# Recognition of a bacterial acyl carrier protein by an antibody Fv

The target is a bacterial acyl carrier protein, a small helical protein that carries acyl chains between enzymes.

Target sequence: MTDQDIRQAISEELERIAPDIDFGAVDPTSDLREELDIDSMDFLNFITALHQRLGIDIPELDYPKLTTLDGAAAYVAKTLGESAA

Starting Fv: VH: QVQLQESGPGLVKPSETLSLTCTVSGFSEEISGLHWVRQAPGKGLEWLGVILDSLATFYNTPFTSRLTISVDTSKNQFSLKLSSVTAADTAVYYCARMDYRLSNHWGQGTLVTVSS VL: EIVLTQSPDFQSVTPKEKVTITCRASQSISKYLHWYQQKPDQSPKLLIKHTSQRASGIPSRFSGSGSGTDFTLTINSLEAEDAATYYCQQTYSVPLTFGQGTKLEIK

Predicted starting complex, target first:
């Protein structure tokens, strides 16, 4: 998957949780819980949705890495096994 | 008109498993996210964990090895099992739906005493 | 884990007086702070959600304010029925946590 594909998947799952989001206005380095009006339950639903859609395991210790759009995209890319070739 | 009701034995012996049921009634049988919270006598509220509608479960750190939250969707019944109990697990146990966008619902609570 | 520290632990108050209870979070929790009231032998009752929004059926004498790490519950004209223990709760991150409680008694 390309970075654009990963970011699109992330945006689609966040939109299901918080459908009023204007993703064009979201700072990709800002905390989603502050920027997107999502709480911890919304965040857990997001984590669960990524696992189900992308087939990746996300340990609870890694959750802080996914609290921004940039962090989530980097985590997904790494976990899908993308390697420098 | 969502109603939650905890049930189970009021007395459990040390080292055994505490087992409770939360029955949800008065609304659609579809359940979205159910929490368990406890309160030791004279103490504050302690969050134990949640089961989401996806059936994913998340537990408070001290309980990750002892706590199981589950659901029987055919009966709209949620279960809590806490293994290897001690006197420190004596508390009123609540099931709750904590939805801060819509409405918040708590059961009446059930006291479980851990004593020999 | 986010620790919520309430102040005071206990307060004896005169009816019709203004009461202020504070909750301080160990880190910023944005607006994800809620207030519960618990009377003896009863389950907790939601008063205020998302810092300042009154839950359905809650009298207007209850109000909430704050942001980030410092939050306040205010009861503007205390009534006898308001004798209870009050808890703040955060839903910014798991595990969900509650403050230690503030017990209000009527003088």
């Amino acid at each position: 998957m390309t970075d654009q594909d990963i970011r699109q998947a992330i945006s689609e799952e966040l939109e299901r949780i918080a459908p009023d989001i204007d993703f064009g206005a979201v700072d990709p380095t800002s905390d989603l819980r502050e920027e997107l009006d999502i709480d911890s339950m919304d965040f857990l639903n997001f984590i669960t949705a990524l696992h189900q859609r992308l087939g990746i395991d996300i340990p609870e210790l890694d959750y802080p890495k996914l609290t921004t759009l940039d962090g989530a995209a980097a985590y997904v890319a790494k976990t899908l096994g993308e390697s420098a070739a | 008109q969502v109603q939650l009701q905890e049930s189970g034995p009021g007395l459990v012996k040390p080292s055994e498993t505490l087992s409770l049921t939360c029955t949800v009634s008065g609304f659609s049988e579809e359940i979205s996210g159910l929490h368990w919270v406890r309160q030791a006598p004279g103490k504050g509220l302690e969050w134990l964990g949640v089961i989401l509608d996806s059936l994913a479960t998340f537990y408070n750190t001290p309980f990750t090895s002892r706590l199981t939250i589950s659901v029987d969707t055919s009966k709209n019944q949620f279960s809590l099992k806490l293994s290897s109990v001690t006197a420190a697990d004596t508390a009123v146990y609540y099931c709750a739906r904590m939805d801060y966008r819509l409405s918040n619902h708590w059961g009446q609570g059930t006291l479980v005493t851990v004593s020999s | 884990e986010i620790v919520l520290t309430q102040s005071p632990d206990f307060q004896s108050v005169t009816p019709k007086e203004k009461v202020t209870i504070t909750c301080r979070a160990s880190q910023s929790i944005s607006k994800y702070l809620h207030w519960y009231q618990q009377k003896p032998d009863q389950s907790p009752k939601l008063l205020i959600k998302h810092t300042s929004q009154r839950a359905s059926g809650i009298p207007s004498r209850f109000s909430g304010s704050g942001s980030g790490t410092d939050f306040t519950l205010t009861i503007n004209s205390l009534e006898a029925e308001d004798a209870a223990t009050y808890y703040c709760q955060q839903t910014y991150s798991v595990p969900l946590t509650f403050g230690q409680g503030t017990k209000l008694e009527i003088k």

The site has an acidic region, including D20, E34, D37, D39 and D42, beside a helical face bearing the hydrophobic M41 and L44. That face continues through T48 to H51 and Q52, with E60 and Y63 nearby. Binder residues carry H: or L: for the heavy or light chain, while target residues have no prefix. Numbering is sequential along each chain, not by an antibody scheme. All structures and outcomes here are predictions, untested by experiment.

## 1. H:F58L

In CDR-H2, H:F58 rests against L44 and Y63. With leucine in its place, computed binding is essentially unchanged, and the starting design remains the parent sequence. Leucine keeps L44 and exchanges Y63 for E60, while some light-chain contacts lapse. An aromatic ring appears dispensable in this setting.

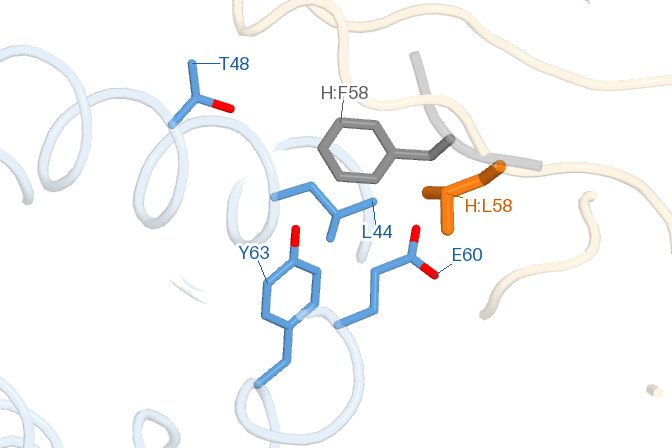
H:F58L, with the old side chain in gray, the new one in orange, and target residues L44, T48, E60 and Y63 in blue. Each close-up shows one of several predicted models, with close polar atoms joined by dashes; the text counts only contacts that most of the models share.

## 2. H:S54T

H:S54, also in CDR-H2, only grazes T48 and Q52. The threonine candidate comes out ahead in the prediction and becomes the parent sequence. H:T54 packs against both residues, hydrogen-bonding to T48 and, through its backbone, to Q52. The added methyl group probably gives a closer fit without sacrificing the hydroxyl.

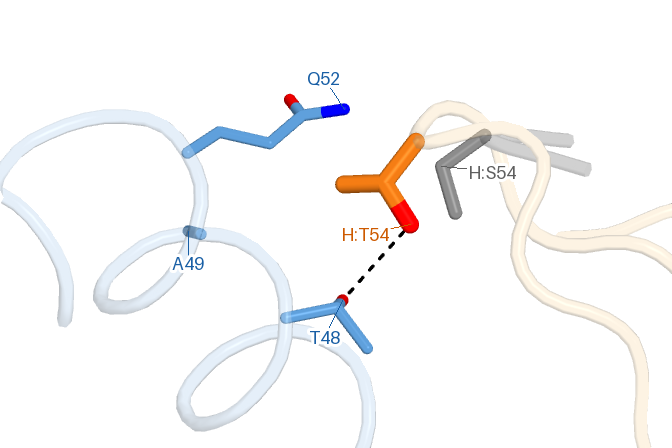
H:S54T beside target residues T48, A49 and Q52.

## 3. H:A56I

This substitution enlarges a CDR-H2 alanine that lies against T48. The modelled interface deteriorates, so alanine stays. Isoleucine finds no partner beyond T48, and H:L52 loses contact with N45, suggesting that the branched side chain disturbs neighboring packing.

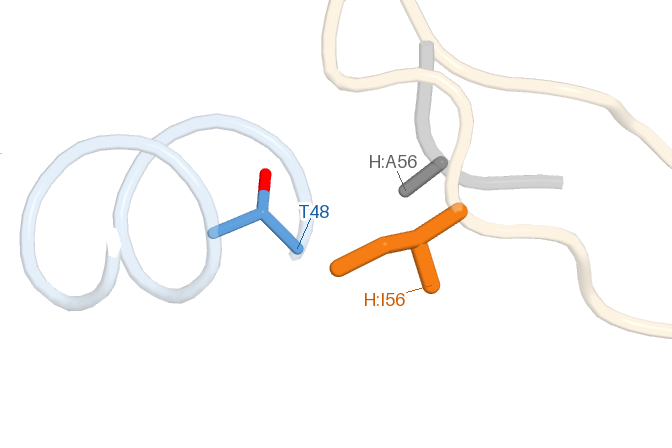
H:A56I beside target residue T48.

## 4. H:Y100H + H:R101H + L:S30R + L:Y92H

In CDR-H3, H:Y100 brushes D39, while H:R101 forms salt bridges with D20 and D42, touches A18 and hydrogen-bonds to the D37 backbone. L:S30 skims R33 and E34, and L:Y92 hydrogen-bonds to E34. Computed binding goes down, and the candidate is set aside.

H:H101 has no lasting contact, and L:H92 gives up E34. These losses seem to outweigh a hydrogen bond from H:H100 to D42 and a salt bridge from L:R30 to D37, though no substitution is isolated.

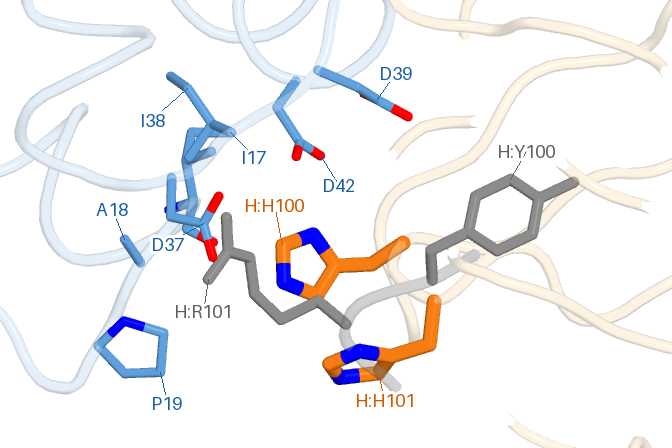
H:Y100H + H:R101H near target residues A18, D37, D39 and D42.

## 5. H:G33L

H:G33 in CDR-H1 makes no persistent contact with the target. The leucine candidate finishes level in the prediction and is not adopted. Its side chain reaches M41, so there appears to be room here, but filling it brings no clear gain.

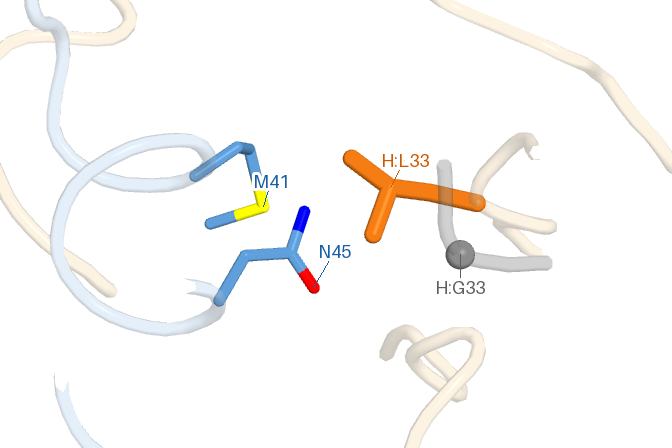
H:G33L with target residues M41 and N45.

## 6. H:F58H + L:Y32F + L:T91D + L:Y92N

H:F58 contacts L44. In CDR-L1, L:Y32 covers R33 and D37 to D39, hydrogen-bonding to the R33 and I38 backbones. In CDR-L3, L:T91 hydrogen-bonds to D39 and S40, and L:Y92 to E34. Computed binding goes down sharply, and the parent sequence stands.

The candidate cannot be placed reliably on the target. Repulsion between L:D91 and D39 is plausible, but cannot be separated from the other changes.

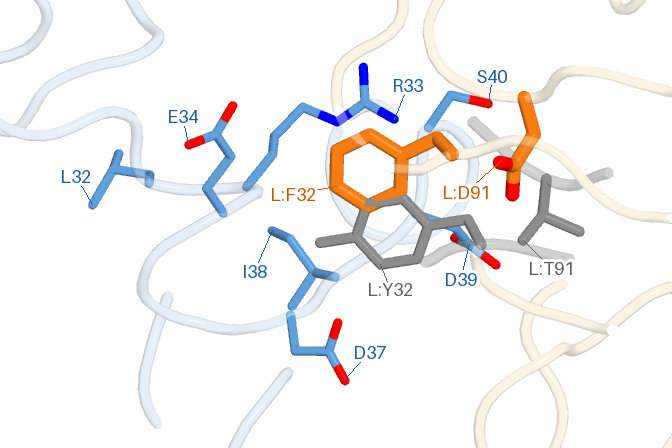
L:Y32F + L:T91D near target residues R33, E34 and D37 to S40.

## 7. H:T54A + L:S30D + L:K31P + L:V94I

H:T54 engages T48 and Q52, L:S30 lightly touches R33 and E34, L:K31 forms a salt bridge with D37, and L:V94 meets L44. This candidate comes out far behind in the prediction and is dropped. Its binding geometry is uncertain. Removing a lysine and adding an aspartate probably suits the acidic surface poorly, although proline's backbone constraint or the loss of threonine could also matter.

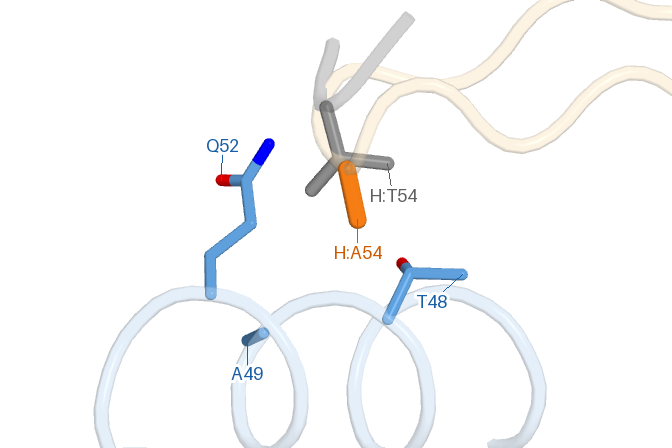
H:T54A laid onto the parent sequence's pose, with target residues T48, A49 and Q52.

## 8. H:R101W

Tryptophan replaces the arginine that pairs with D20 and D42 and contacts A18 and D37. The modelled interface deteriorates severely, so arginine is retained. No dependable pose emerges, but this single substitution isolates the position: a bulky neutral ring apparently cannot stand in for a flexible cation between carboxylates.

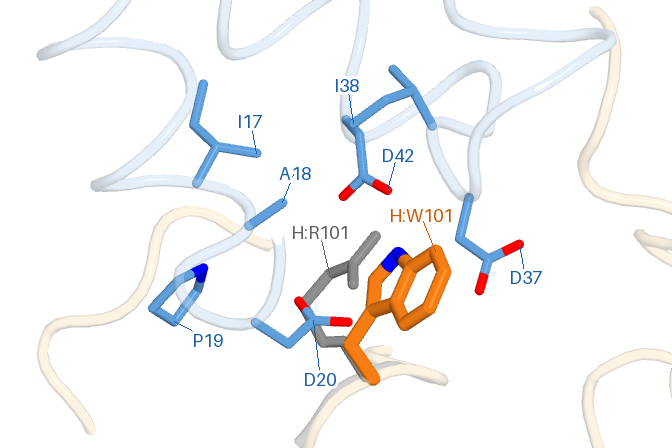
H:R101W laid onto the parent sequence's pose, near target residues A18, D20, D37 and D42.

## 9. H:D53G + L:S30R + L:Y32F + L:V94M

H:D53 in CDR-H2 has no stable partner, and L:S30 merely skims R33 and E34. L:Y32 lies over R33 and D37 to D39, making backbone hydrogen bonds to the target, while L:V94 contacts L44. Computed binding goes up, and all four substitutions enter the parent sequence.

The Fv shifts on the target. L:R30 forms a salt bridge with D37, and L:F32 still covers D37 to D39 without tyrosine's hydrogen bonds. H:G53 and L:M94 make only glancing contacts, and H:T54 trades T48 for I47 and H51. Removing an acid and adding a base may improve charge complementarity, but the gain belongs to the set.

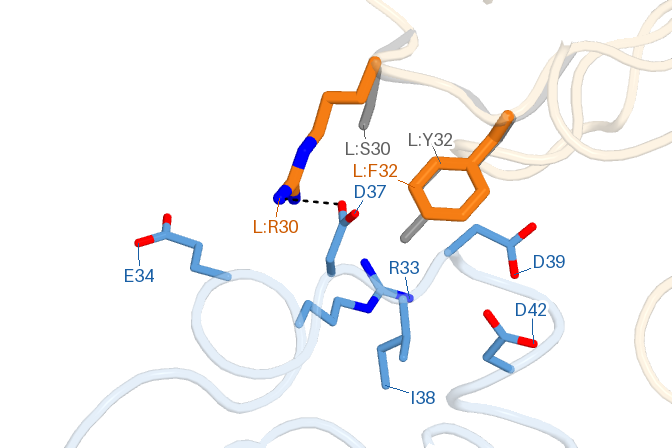
L:S30R + L:Y32F near target residues R33, E34 and D37 to D39, with the old binder laid onto the new pose.

## 10. H:G53N + L:F32M

H:G53 sits at the fringe of T48 and H51, and L:F32 covers D37 to D39. The pair comes out far behind in the prediction and is not kept. Methionine touches the same loop residues, and asparagine grazes T48 and Q52. Elsewhere, H:T54 loses I47 and a hydrogen bond to Y63, and H:I31 loses N45. Either glycine's flexibility or phenylalanine's flat face may help seat the Fv.

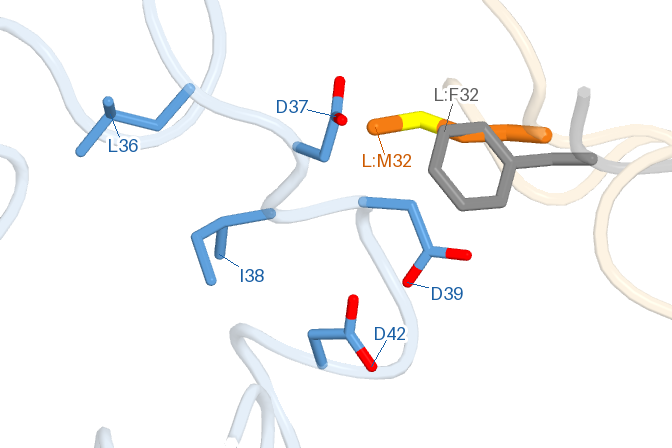
L:F32M with target residues L36 to D39 and D42.

## 11. H:S32G + H:L52I + H:Y100F + L:Y92F

H:S32 in CDR-H1 brushes N45, H:L52 in CDR-H2 meets L44 and Y63, and H:Y100 rests on M41. L:Y92 shares a backbone hydrogen bond with S40. The modelled interface deteriorates, leaving the parent sequence unchanged.

H:I52 contacts M41, L44 and T48, H:F100 disengages, and H:I31 and H:T54 lose packing. Since the S40 bond survives, rearranged heavy-chain packing is the likelier cause.

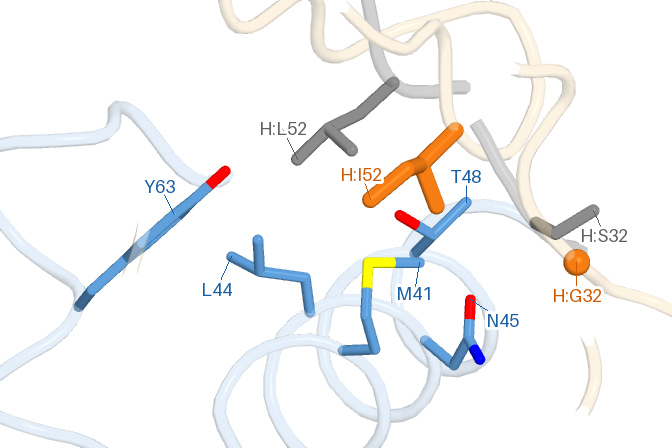
H:S32G + H:L52I with target residues M41, L44, N45, T48 and Y63.

## 12. H:S32T + H:G33L

Both of these CDR-H1 residues have only marginal contact with N45. With threonine and leucine, the modelled interface improves, and the pair is carried forward. H:T32 packs against T48, and H:L33 against M41 and L44. H:L55, H:A56 and L:M94 gain contacts, while H:I31 and H:T54 lose some.

H:G33L alone makes no clear difference in candidate 5. The benefit may therefore come from threonine, from the pairing, or from the intervening shift in pose.

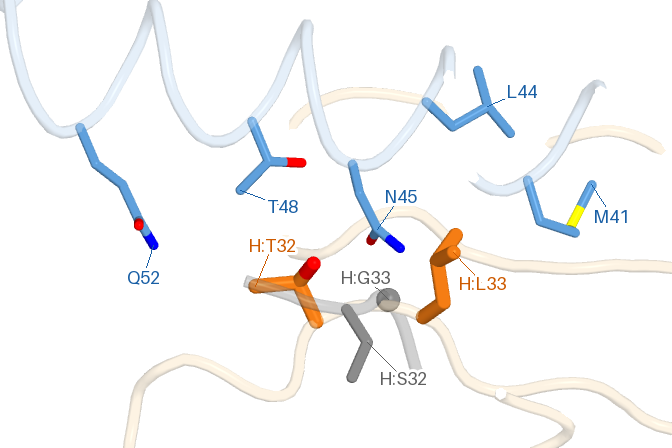
H:S32T + H:G33L with target residues M41, L44, N45, T48 and Q52.

## 13. H:A56I + H:S103G

H:A56 now lies against E60 and Y63, while H:S103 in CDR-H3 has no steady partner. Computed binding goes down, and neither substitution is kept. Isoleucine contacts T48 instead, H:L33 loses L44, and H:F58 loses Y63. As in candidate 3, position 56 seems to accommodate isoleucine poorly, though an indirect effect of the glycine remains possible.

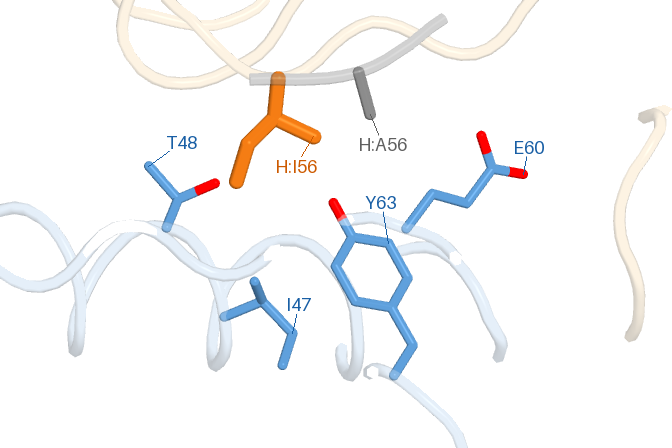
H:A56I with target residues I47, T48, E60 and Y63.

## 14. L:F32D

Aspartate replaces the ring covering D37, I38 and D39. The candidate comes out behind in the prediction, so phenylalanine stays. The new carboxylate sits close to D39, and both L:R30 and L:K31 lose their salt bridges to D37. Charge repulsion and reduced coverage of the loop are the likely costs.

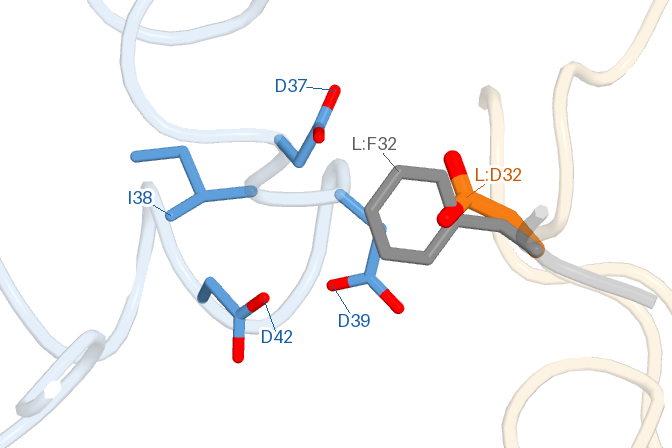
L:F32D with target residues D37, I38, D39 and D42.

## 15. H:E29Y + H:T32Y + H:H35F + H:T57I

In CDR-H1, H:E29 has no regular contact, H:T32 rests on T48, and H:H35 grazes M41. H:T57 in CDR-H2 just reaches E60. Computed binding goes down steeply, and the set is discarded.

The H:Y29 backbone hydrogen-bonds to Q52, but the other new residues make no sustained contact. The larger side chains may distort the loops, although the contacts do not identify which is responsible.

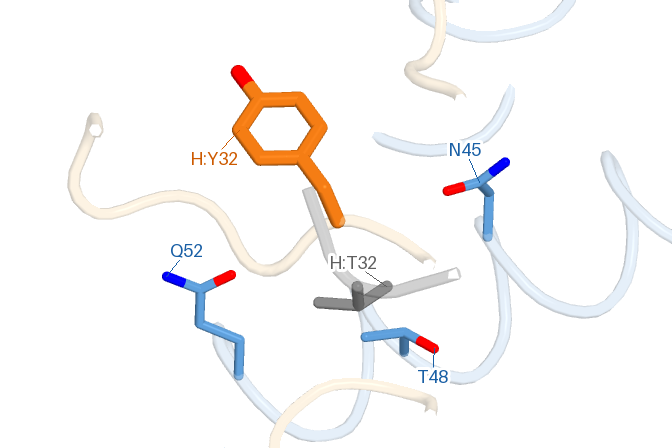
H:T32Y with target residues N45, T48 and Q52.

## 16. H:L52F

H:L52 packs against L44. With phenylalanine, the modelled interface deteriorates markedly, and leucine is retained. The ring reaches M41, L44 and N45, but H:L33 and L:M94 lose L44, and H:A56 loses E60. One residue apparently gains contacts by crowding out its neighbors.

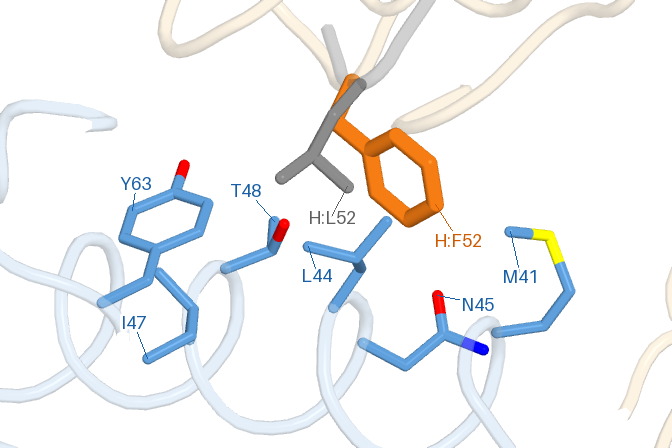
H:L52F with target residues M41, L44, N45, I47, T48 and Y63.

## 17. H:M98L

H:M98 in CDR-H3 does not consistently touch the target. Computed binding holds about steady with leucine, and the parent sequence is kept. Leucine likewise finds no partner, as might be expected of a conservative change outside the contact surface.

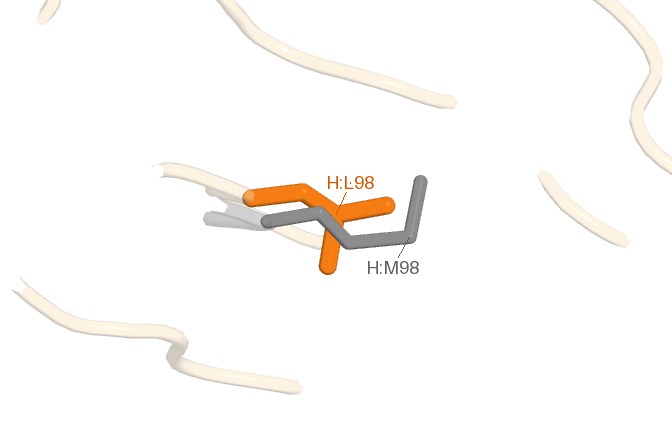
H:M98L, with no target residue close enough to be drawn.

## The resulting design

Candidate 12 is the best overall and comes out far ahead of the starting design in the prediction, with a confidently modelled interface. It carries H:S32T + H:G33L + H:D53G + H:S54T + L:S30R + L:Y32F + L:V94M.

Final Fv: VH: QVQLQESGPGLVKPSETLSLTCTVSGFSEEITLLHWVRQAPGKGLEWLGVILGTLATFYNTPFTSRLTISVDTSKNQFSLKLSSVTAADTAVYYCARMDYRLSNHWGQGTLVTVSS VL: EIVLTQSPDFQSVTPKEKVTITCRASQSIRKFLHWYQQKPDQSPKLLIKHTSQRASGIPSRFSGSGSGTDFTLTINSLEAEDAATYYCQQTYSMPLTFGQGTKLEIK

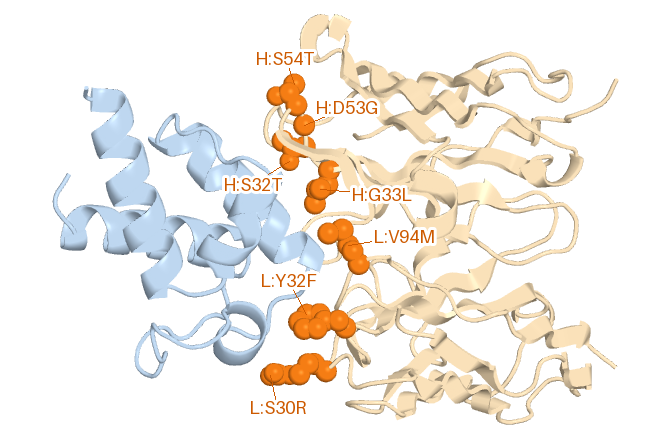
The final complex, with the target in pale blue, the binder in pale orange, and side chains that differ from the start as orange spheres.

## What the target wants from a binder

The predictions favor positive side chains facing the acidic region. The clearest case is H:R101, which bridges D20 and D42. L:R30 and L:K31 add salt bridges around E34 and D37, although neither is varied alone. Beside them, a neutral aromatic ring such as L:F32 suits the D37 to D39 loop, while L:T91 and L:Y92 supply hydrogen bonds to R33, E34, D39 and S40.

On the helical face, the models favor shared hydrophobic packing, with H:L33, H:L52, H:F58, L:M94 and L:L96 surrounding M41 and L44. Compact residues fit around this cluster. Threonine is preferred to serine at heavy-chain position 54, and alanine to isoleucine at 56, whereas H:T32 and H:G53 are supported only in combinations.

The predictions disfavor acidic side chains near D37 and D39, replacement of H:R101, and extra bulk at H:L52 or H:A56. A larger side chain is expected to help only if it fits with the contacts its neighbors already make.